The binding site on this DUF192 domain-containing protein from Candidatus Gottesmanbacteria poses a problem of mixed chemistry. It consists largely of loops, in which aromatic and aliphatic side chains lie among charged groups and backbone amides. A partner has to cover the nonpolar surface while compensating the polar groups for the water it displaces. All structures and binding outcomes described here are computed from models of the complex, and none is measured.

The target sequence is: MFIFLAVLLFVFYFTRSNKNPTSVVTINDKNISVEVADTDEERTRGLSGRKSLEENHGMLFIFPQKSIQRFWMKDMNFPIDIVWIDGDKIVGFDEYIPPEGSTPQKIYSSPLPVNKVLELPSGTVEDIKIKKGDKLILSLSS

The starting design, a 63-residue helical minibinder, is: MDEELIRLLRNNPALLKLFDKYRRPPSTSTVVKVLSKYLKENDSPEVIALYEAFKEQYEKEQQ

Structure prediction before any mutation:
């Protein structure tokens, strides 16, 4: 009885959360495990409220159309790097972005219209030597 | 425009409170709505100037 209820609650939780699948991004022969945020709700939540990110993990935001994307660190608890991506091409990045409290301190904008944004643990851009013009390979997992 | 929005939010607790629920910077149309709401009860030349800038940007986006 309780096992079936626990399975149903687990399935309900997964189906509610299955809009955030895990995939792999490869940049400069380095593999990064990413959660994909591709709905309005997932993109809005992002990494807000989380306590940390593991090394070699990140969040990949996918937008249905290219635009100048705007991010702030309001309600974030740890520092990150942001990578701005048009298709499969890195067009810019912001590094060592500190968390903000409830009062936003800066809006970070993509340098060009983009349809993908990659959030990484602070310092990852330097560690794997990401440069403008580098290619991103996305390997989806089901 | 975004730098001025941030400056006003840092220096104006009443305005900041209207932005509390937004986990990402709101869209141009939402910023216009929130600033308009603030201006109904507050006479602030700085907020008026920012409102007009975001409203102009929103109108360009509709073209």
């Amino acid at each position: 009885m309780f096992i079936f209820l626990a399975v149903l609650l687990f399935v309900f939780y997964f189906t509610r959360s299955n809009k955030n699948p895990t995939s792999v991004v490869t940049i400069n022969d380095k593999n990064i495990s990413v959660e994909v945020a591709d709905t309005d709700e997932e993109r809005t939540r992002g990494l807000s409220g989380r306590k940390s990110l593991e090394e070699n993990h990140g969040m990949l935001f996918i937008f249905p159309q290219k635009s100048i994307q705007r991010f702030w660190m309001k309600d974030m608890n740890f520092p990150i790097d942001i990578v701005w991506i048009d298709g499969d091409k890195i067009v810019g990045f912001d590094e060592y972005i500190p968390p903000e409290g409830s009062t936003p301190q800066k809006i970070y904008s993509s340098p060009l219209p983009v349809n993908k944004v990659l959030e990484l643990p602070s310092g990852t851009v330097e560690d794997i030597k990401i440069k403008k013009g580098d290619k991103l390979i996305l390997s989806l997992s089901s | 425009m975004d730098e001025e929005l941030i400056r006003l939010l840092r220096n104006n607790p009443a305005l900041l409170k209207l932005f509390d629920k937004y986990r990402r910077p709101p869209s141009t149309s939402t910023v216009v709505k929130v600033l308009s709401k603030y201006l109904k009860e507050n006479d602030s030349p700085e907020v008026i100037a920012l409102y007009e800038a975001f409203k102009e940007q929103y109108e360009k986006e509709q073209q």

Each mutant is compared with the parent, the best design up to that point. Replaced residues always belong to the binder.

## Mutant 1: positions 5, 6, 19 and 54

This mutant has alanine in place of Leu5, valine in place of Ile6, isoleucine in place of Phe19 and leucine in place of Phe54. Ile6, in the first helix, rests on target Trp72 and the stretch from Pro104 to Ile107, while the others only graze the target. If these replacements are introduced, the predicted verdict for binding is severe impairment. No reliable pose emerges. Every side chain shrinks, which may weaken both the interface and the binder's own packing.

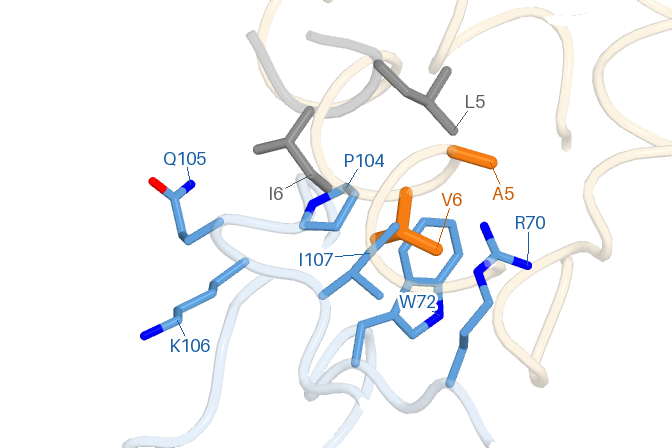
Valine in place of Ile6 and alanine in place of Leu5, overlaid on the parent's pose near target Trp72 and Ile107, with old side chains gray, new ones orange and target residues blue. Only one of the repeated predictions is pictured each time, with dashes for its possible hydrogen bonds; some don't hold up in repeat predictions, and the text doesn't count them.

## Mutant 2: positions 20 and 25

Leucine stands in place of Asp20, which hydrogen-bonds to target Lys74 through backbone, and alanine in place of Pro25, a loop residue lying against target Arg70, Phe71, Trp72 and Ile107. The pair is predicted to be affinity-reducing. Both positions keep their contacts, although binder Arg10 loses its hydrogen bond to target Gln105. The local contacts therefore do little to explain the result.

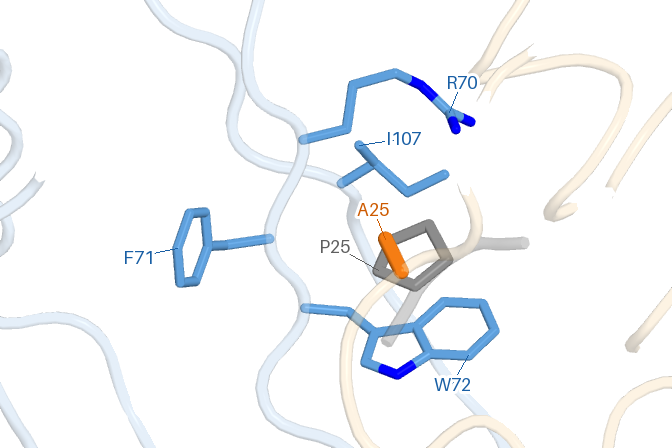
Alanine in place of Pro25, beside target Arg70, Phe71, Trp72 and Ile107.

## Mutant 3: position 26

The only replacement is leucine in place of Pro26, a loop residue with a backbone hydrogen bond to target Arg70. Given this change, the binder is expected to bind worse. Leucine pairs its backbone with that of Arg70 and packs against Arg70 and Trp72, but the pose shifts: binder Ile6 leaves Trp72 and Pro25 leaves Arg70. This parent's loop apparently accommodates leucine only at a cost elsewhere.

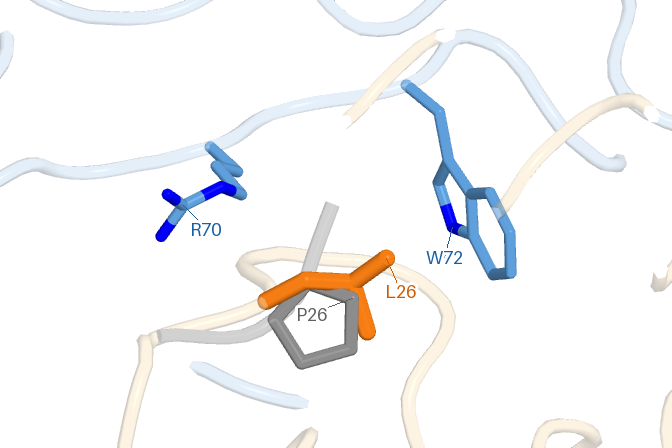
Leucine in place of Pro26 near target Arg70 and Trp72, with the parent overlaid on the new pose.

## Mutant 4: positions 9, 24, 25 and 26

Here methionine is in place of Leu9, glutamate in place of Arg24, leucine in place of Pro25 and lysine in place of Pro26. Leu9 touches target Trp72, Arg24 lies on target Phe63 and Phe71, and the prolines follow the segment around target Arg70. The computed verdict is severe impairment, with no dependable placement of the binder. Reversing a charge while removing both prolines may disorder the binding loop.

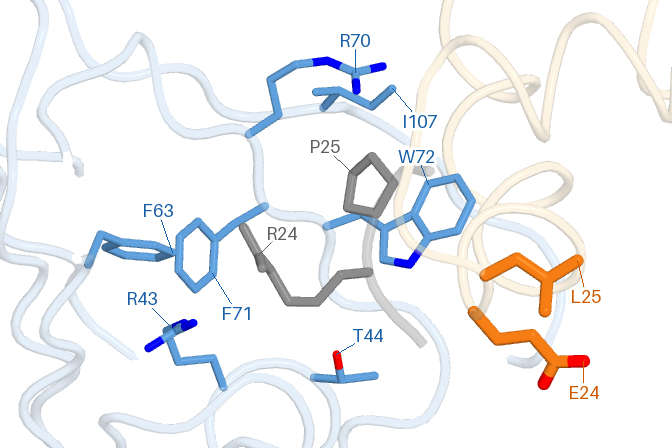
Glutamate in place of Arg24 and leucine in place of Pro25, overlaid on the parent's pose near target Phe63, Phe71 and Trp72.

## Mutant 5: positions 23 and 25

Glycine is put in place of Arg23, which touches target Thr44 and makes a backbone hydrogen bond to Trp72, and isoleucine in place of Pro25, which lies along target Arg70 to Trp72. The pair is predicted to be affinity-enhancing and becomes the parent. Gly23 keeps the hydrogen bond, while Ile25 settles against target Arg43, Phe63 and Phe71. Binder Phe19 now reaches Trp72, and Asp20 forms a salt bridge with target Lys74. Glycine's flexibility may let the branched hydrocarbon reach this aromatic patch, although neither replacement is tested alone.

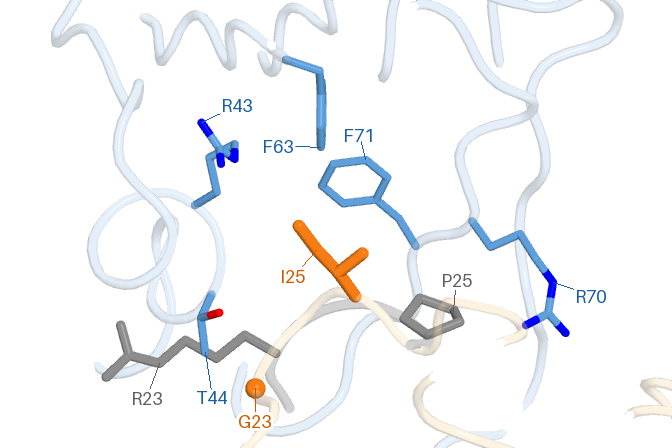
Isoleucine in place of Pro25 and glycine in place of Arg23 near target Arg43, Phe63 and Phe71, with the previous parent overlaid on the new pose.

## Mutant 6: positions 16 and 19

The second helix receives alanine in place of Leu16, which contacts target Lys74, Thr103 and Pro104, and leucine in place of Phe19, which contacts target Trp72. With these, the binder is predicted to bind much worse. Leu19 still reaches Trp72, but Ala16 makes no lasting contact, and binder Pro26 loses its hydrogen bond to target Arg70. Reduced nonpolar coverage is a plausible cause.

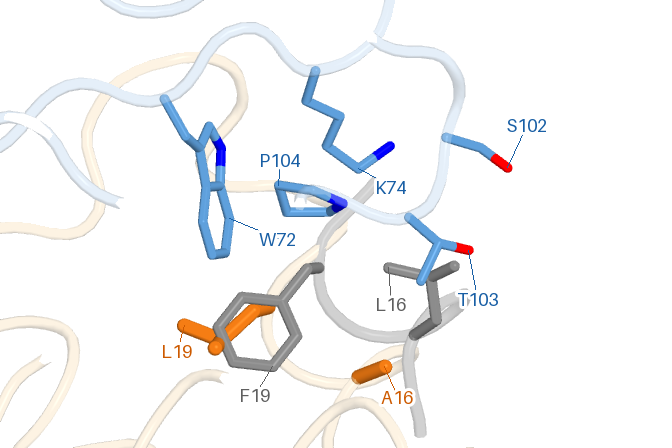
Alanine in place of Leu16 and leucine in place of Phe19, near target Trp72, Lys74, Thr103 and Pro104.

## Mutant 7: positions 10 and 25

Tyrosine is in place of Arg10, a hydrogen-bond partner of target Gln105, and tryptophan in place of Ile25, which occupies the aromatic patch. The modelled verdict for binding is impairment. Trp25 extends to target Phe61 and Val117 and bonds to the Arg43 backbone, whereas Tyr10 merely packs on target Thr103. Binder Ile6 also leaves Trp72, so the broader contact in the loop seems not to repay losses along the first helix.

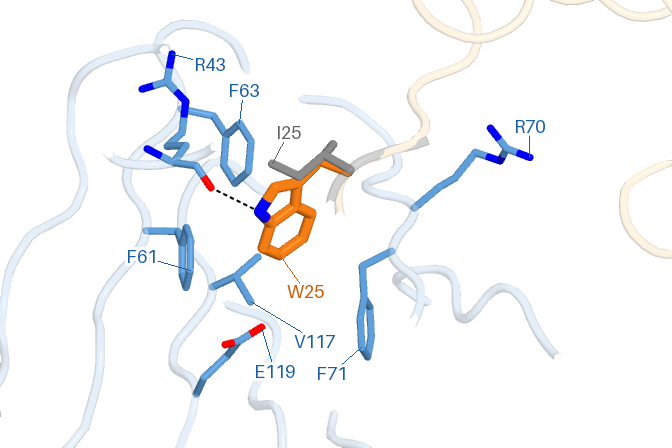
Tryptophan in place of Ile25, among target Arg43, Phe61, Phe63, Phe71 and Val117.

## Mutant 8: positions 2, 5, 6 and 25

This mutant carries asparagine in place of Asp2, glutamine in place of Leu5, arginine in place of Ile6 and methionine in place of Ile25. Asp2 forms a salt bridge with target Arg70, Leu5 brushes target Ile107, Ile6 covers Trp72 and the Pro104 loop, and Ile25 meets Phe63 and Phe71. The set is predicted to be strongly affinity-reducing, and yields no trustworthy pose. Losing an ion pair while making the helix's nonpolar face polar could account for this.

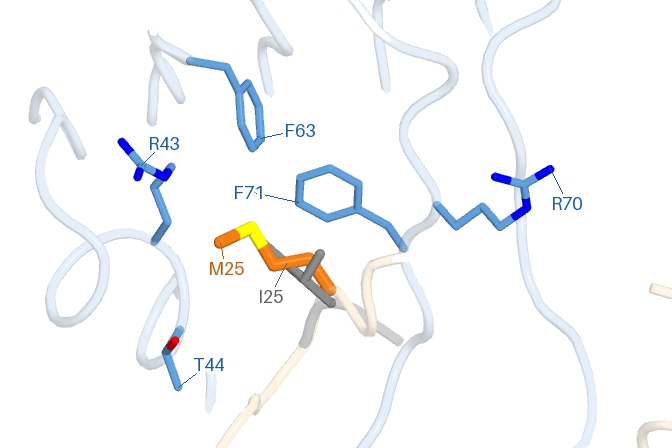
Methionine in place of Ile25, near target Arg43, Phe63 and Phe71.

## Mutant 9: position 26

Leucine in place of Pro26 is now tried alongside Gly23 and Ile25. In this parent, the proline packs on target Arg70, Phe71, Trp72 and Ile107 and hydrogen-bonds to Arg70. Given leucine, the binder is expected to bind better, and the replacement is kept. Leu26 pairs backbones with Arg70 and packs on Arg70 and Trp72, while binder Asp2 gains a hydrogen bond to target Ser109. These contacts also appear in mutant 3, but here Ile6 stays on Trp72. The remodelled loop presumably makes room for leucine, whose backbone NH offers a donor that proline lacks.

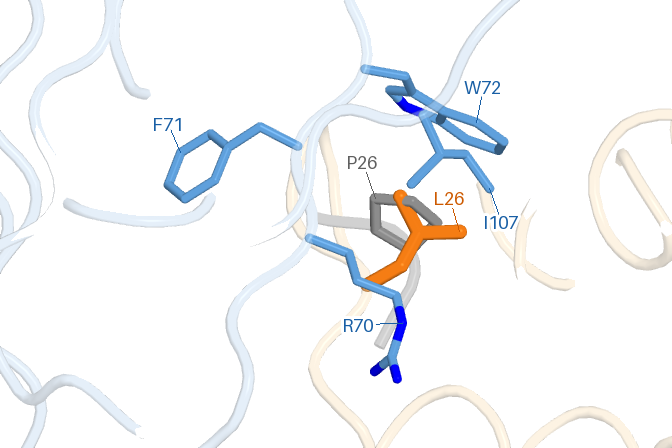
Leucine in place of Pro26, beside target Arg70, Phe71, Trp72 and Ile107.

## Mutant 10: positions 9 and 61

Methionine is introduced in place of both Leu9, which touches target Trp72, and Glu61, a fourth-helix residue hydrogen-bonded to target Ser67 and the Ile68 backbone. The predicted verdict is severe impairment. Met9 still touches Trp72, but Met61 only leans on Ser67. A thioether is a poor substitute for a carboxylate as an acceptor, so the lost hydrogen bonds are the likelier cause.

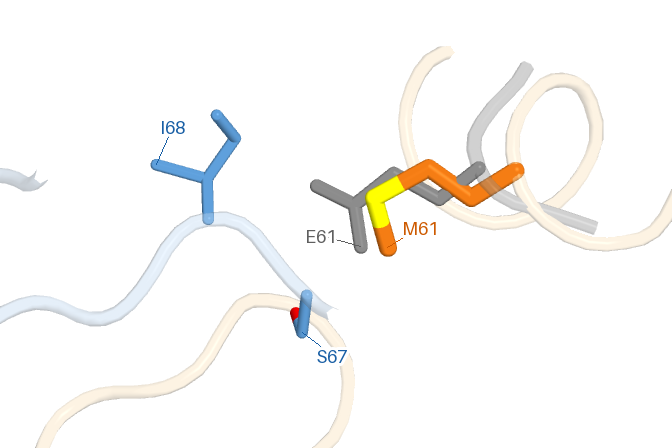
Methionine in place of Glu61, near target Ser67 and Ile68.

## Mutant 11: positions 6, 9, 54 and 61

The replacements are proline in place of Ile6, phenylalanine in place of Leu9, tyrosine in place of Phe54 and leucine in place of Glu61. The first two old residues share target Trp72, Phe54 lies on target Arg70, and Glu61 bonds to the Ser67 loop. The combination is computed to be affinity-reducing. The new aromatic residues keep their partners, but Pro6 misses target Trp72 and Pro104, and Leu61 trades hydrogen bonds for contact with target Pro113. Either loss may contribute.

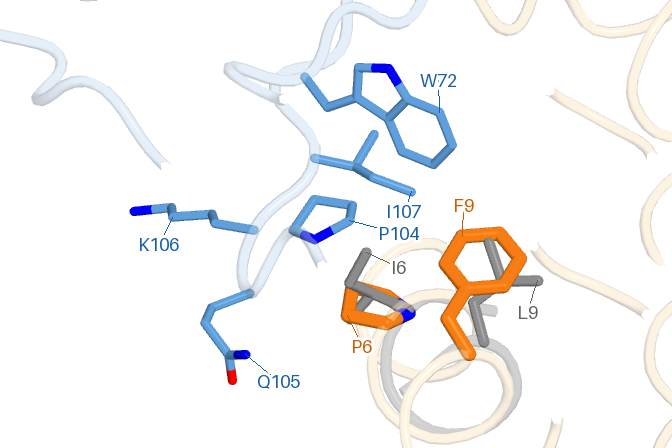
Proline in place of Ile6 and phenylalanine in place of Leu9, near target Trp72, Pro104 and Ile107.

## Mutant 12: positions 2 and 10

Alanine is in place of Asp2, which engages target Arg70, Ile107 and Ser109, and tryptophan in place of Arg10, which bonds to the target Gln105 backbone. So altered, the binder is predicted to bind worse. Ala2 retains only Ile107. Trp10 packs on target Trp72, Thr103 and Pro104 and bonds to the Pro104 backbone, but binder Ile6 and Leu16 lose Pro104. The indole may simply displace existing contacts while the salt bridge goes unreplaced.

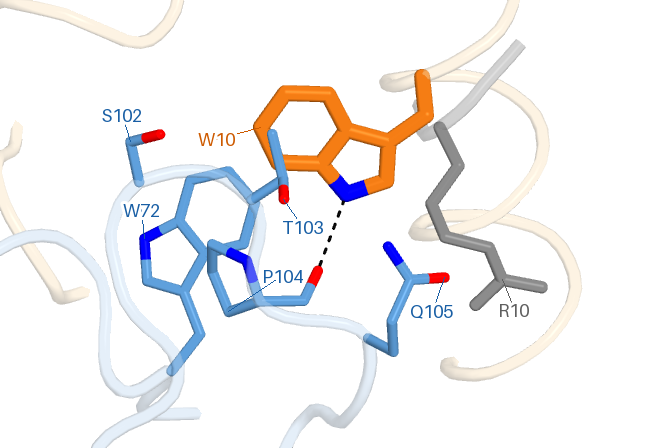
Tryptophan in place of Arg10, near target Trp72, Thr103, Pro104 and Gln105.

## Mutant 13: positions 9, 16, 24 and 61

Phenylalanine appears in place of both Leu9 and Leu16, glycine in place of Arg24, and arginine in place of Glu61. Both leucines touch target Trp72, and Glu61 holds the Ser67 loop. Arg24 now hydrogen-bonds to the Trp72 backbone, packs on target Met76 and forms a salt bridge with target Glu119. The modelled verdict is severe impairment. Gly24 keeps only its backbone pairing, Arg61 has no stable partner, and Phe9 moves to target Pro104, although Phe16 preserves its contacts. Losing polar anchors at separate sites probably matters.

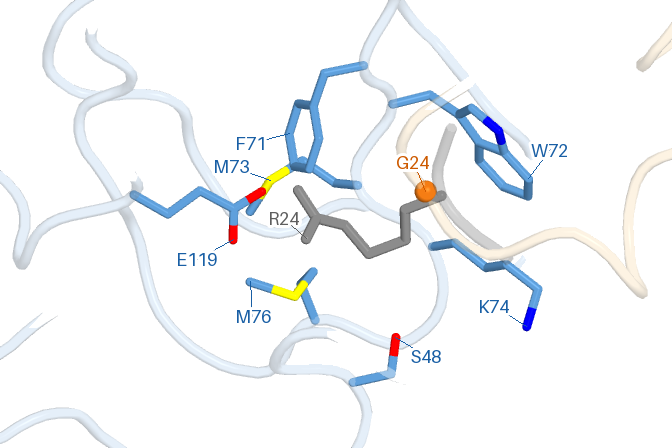
Glycine in place of Arg24, near target Trp72, Met76 and Glu119.

## Mutant 14: positions 22 and 25

Phenylalanine is in place of Tyr22, which skims target Thr44, and lysine in place of Ile25, which packs on target Arg43, Phe61, Phe63 and Phe71. The pair is predicted to be strongly affinity-reducing. Phe22 remains marginal, while Lys25 loses Phe61 but keeps the other partners. A positive charge among aromatic rings and next to Arg43 is probably costly, although the missing tyrosine hydroxyl could also matter.

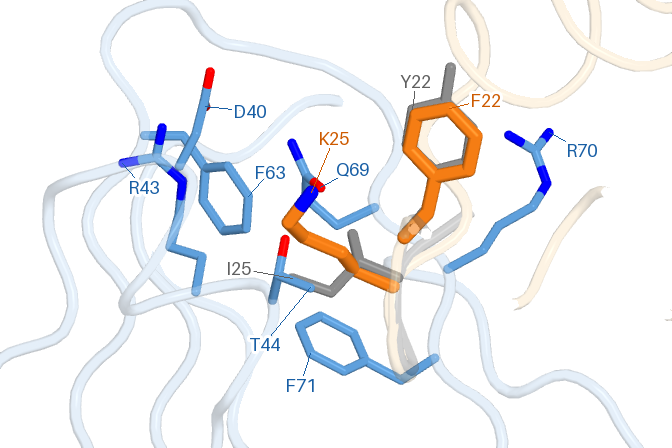
Lysine in place of Ile25 and phenylalanine in place of Tyr22, near target Arg43, Thr44, Phe63 and Phe71.

## Mutant 15: position 28

The third helix receives glutamate in place of Thr28, which hydrogen-bonds to target Arg70. With this single replacement, the binder is expected to bind much worse. Glu28 forms a salt bridge with Arg70, yet binder Glu61 loses its hold on target Ser67, and Arg10 its bond to the Gln105 backbone. The longer, charged side chain may disturb its surroundings, and Arg70 already has an acidic partner in the parent's Asp2.

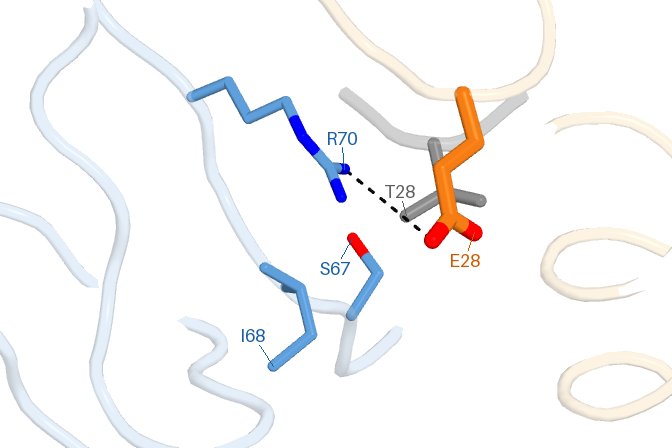
Glutamate in place of Thr28, near target Ser67, Ile68 and Arg70.

## Mutant 16: positions 10, 24, 54 and 61

This mutant has threonine in place of Arg10, lysine in place of Arg24, valine in place of Phe54 and asparagine in place of Glu61. The old residues engage target Gln105, Glu119, Arg70 and Ser67, respectively. The computed verdict is severe impairment. Thr10 bonds to the target Pro104 backbone instead, and Lys24 stays on Trp72 without the salt bridge. Val54 and Asn61 make little or no contact, suggesting that the shorter side chains cannot span the same gaps.

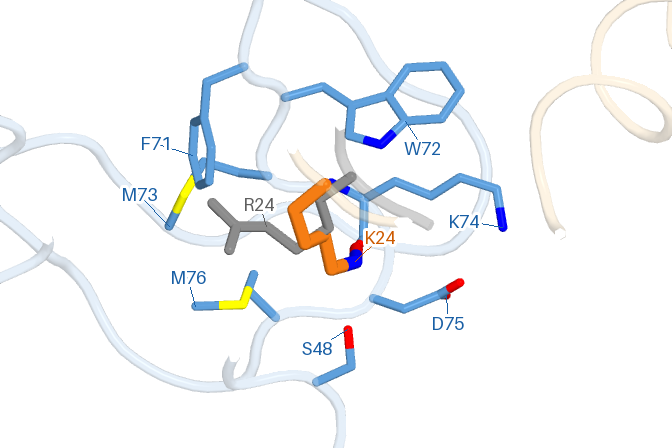
Lysine in place of Arg24, near target Phe71, Trp72, Lys74 and Met76.

## Mutant 17: positions 2 and 61

Histidine stands in place of Asp2, the salt-bridge partner of target Arg70, and glutamine in place of Glu61, which bonds to target Ser67 and Ile68. These replacements are predicted to be strongly affinity-reducing. His2 hydrogen-bonds to Arg70 without an ion pair, and Gln61 scarcely meets the target. Because glutamine matches glutamate in length, charge may matter here as well as reach.

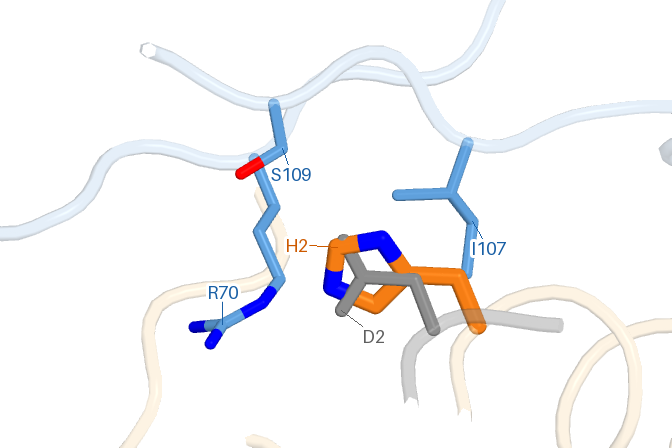
Histidine in place of Asp2, near target Arg70, Ile107 and Ser109.

## Mutant 18: positions 9, 11, 27 and 30

The replacements are isoleucine in place of Leu9, serine in place of Asn11, asparagine in place of Ser27 and isoleucine in place of Thr30. Leu9 touches target Trp72, Ser27 only grazes target Ser67 to Arg70, and the others have no persistent contact. Given these, the binder is predicted to bind better, and all are kept. Ile9 stays on Trp72, Ser11 and Ile30 remain off the interface, and Asn27 packs against and hydrogen-bonds to target Gln69. That bond is a plausible source of the gain, though it is not isolated, and binder Arg24 and Leu26 also gain contact with target Phe71.

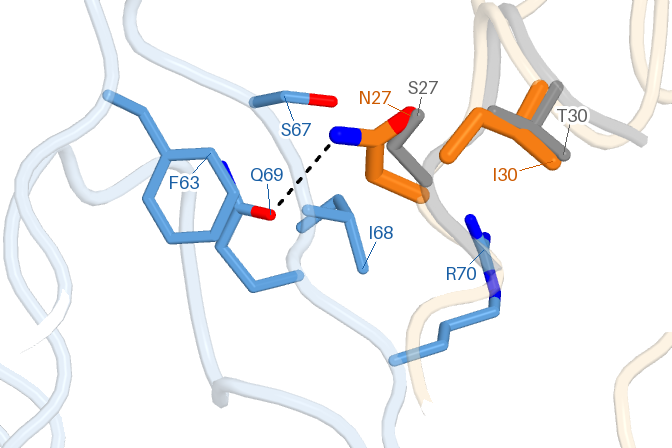
Asparagine in place of Ser27 and isoleucine in place of Thr30, near target Ser67, Gln69 and Arg70.

## The resulting design and what the site requires

Mutant 18 is the best design overall, combining its own replacements with Gly23, Ile25 and Leu26. It is predicted to bind far better than the starting design, with a confidently modelled interface.

Its sequence is: MDEELIRLIRSNPALLKLFDKYGRILNTSIVVKVLSKYLKENDSPEVIALYEAFKEQYEKEQQ

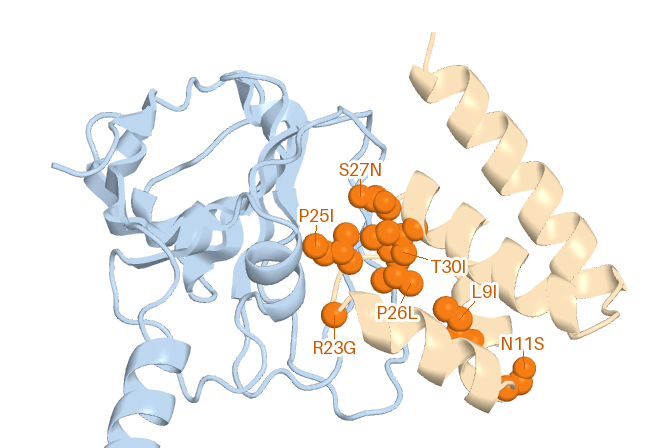
The whole final complex, with the target pale blue, the binder pale orange and side chains that differ from the start as orange spheres.

The predictions favor a binder loop that pairs its backbone with target Arg70 and Trp72. In that loop, glycine at 23 accompanies a branched, uncharged side chain at 25, which covers target Phe61, Phe63 and Phe71. Leucine at 26 is favored only once those two are present. Binder Ile6, Ile9, Leu16 and Phe19 complete the nonpolar cover over target Trp72.

Around this core, the predictions favor specific polar partners: binder Asp2 and a small Thr28 for target Arg70, Arg10 for target Gln105, Arg24 for target Glu119, Asn27 for target Gln69, and Glu61 for target Ser67 and Ile68. Most of these preferences are inferred from mutants with several replacements and remain provisional. The models argue against shrinking the nonpolar side chains or making them polar, placing lysine or tryptophan at 25, removing the carboxylates at 2 and 61, and adding one at 28, where even a new salt bridge comes with much weaker predicted binding.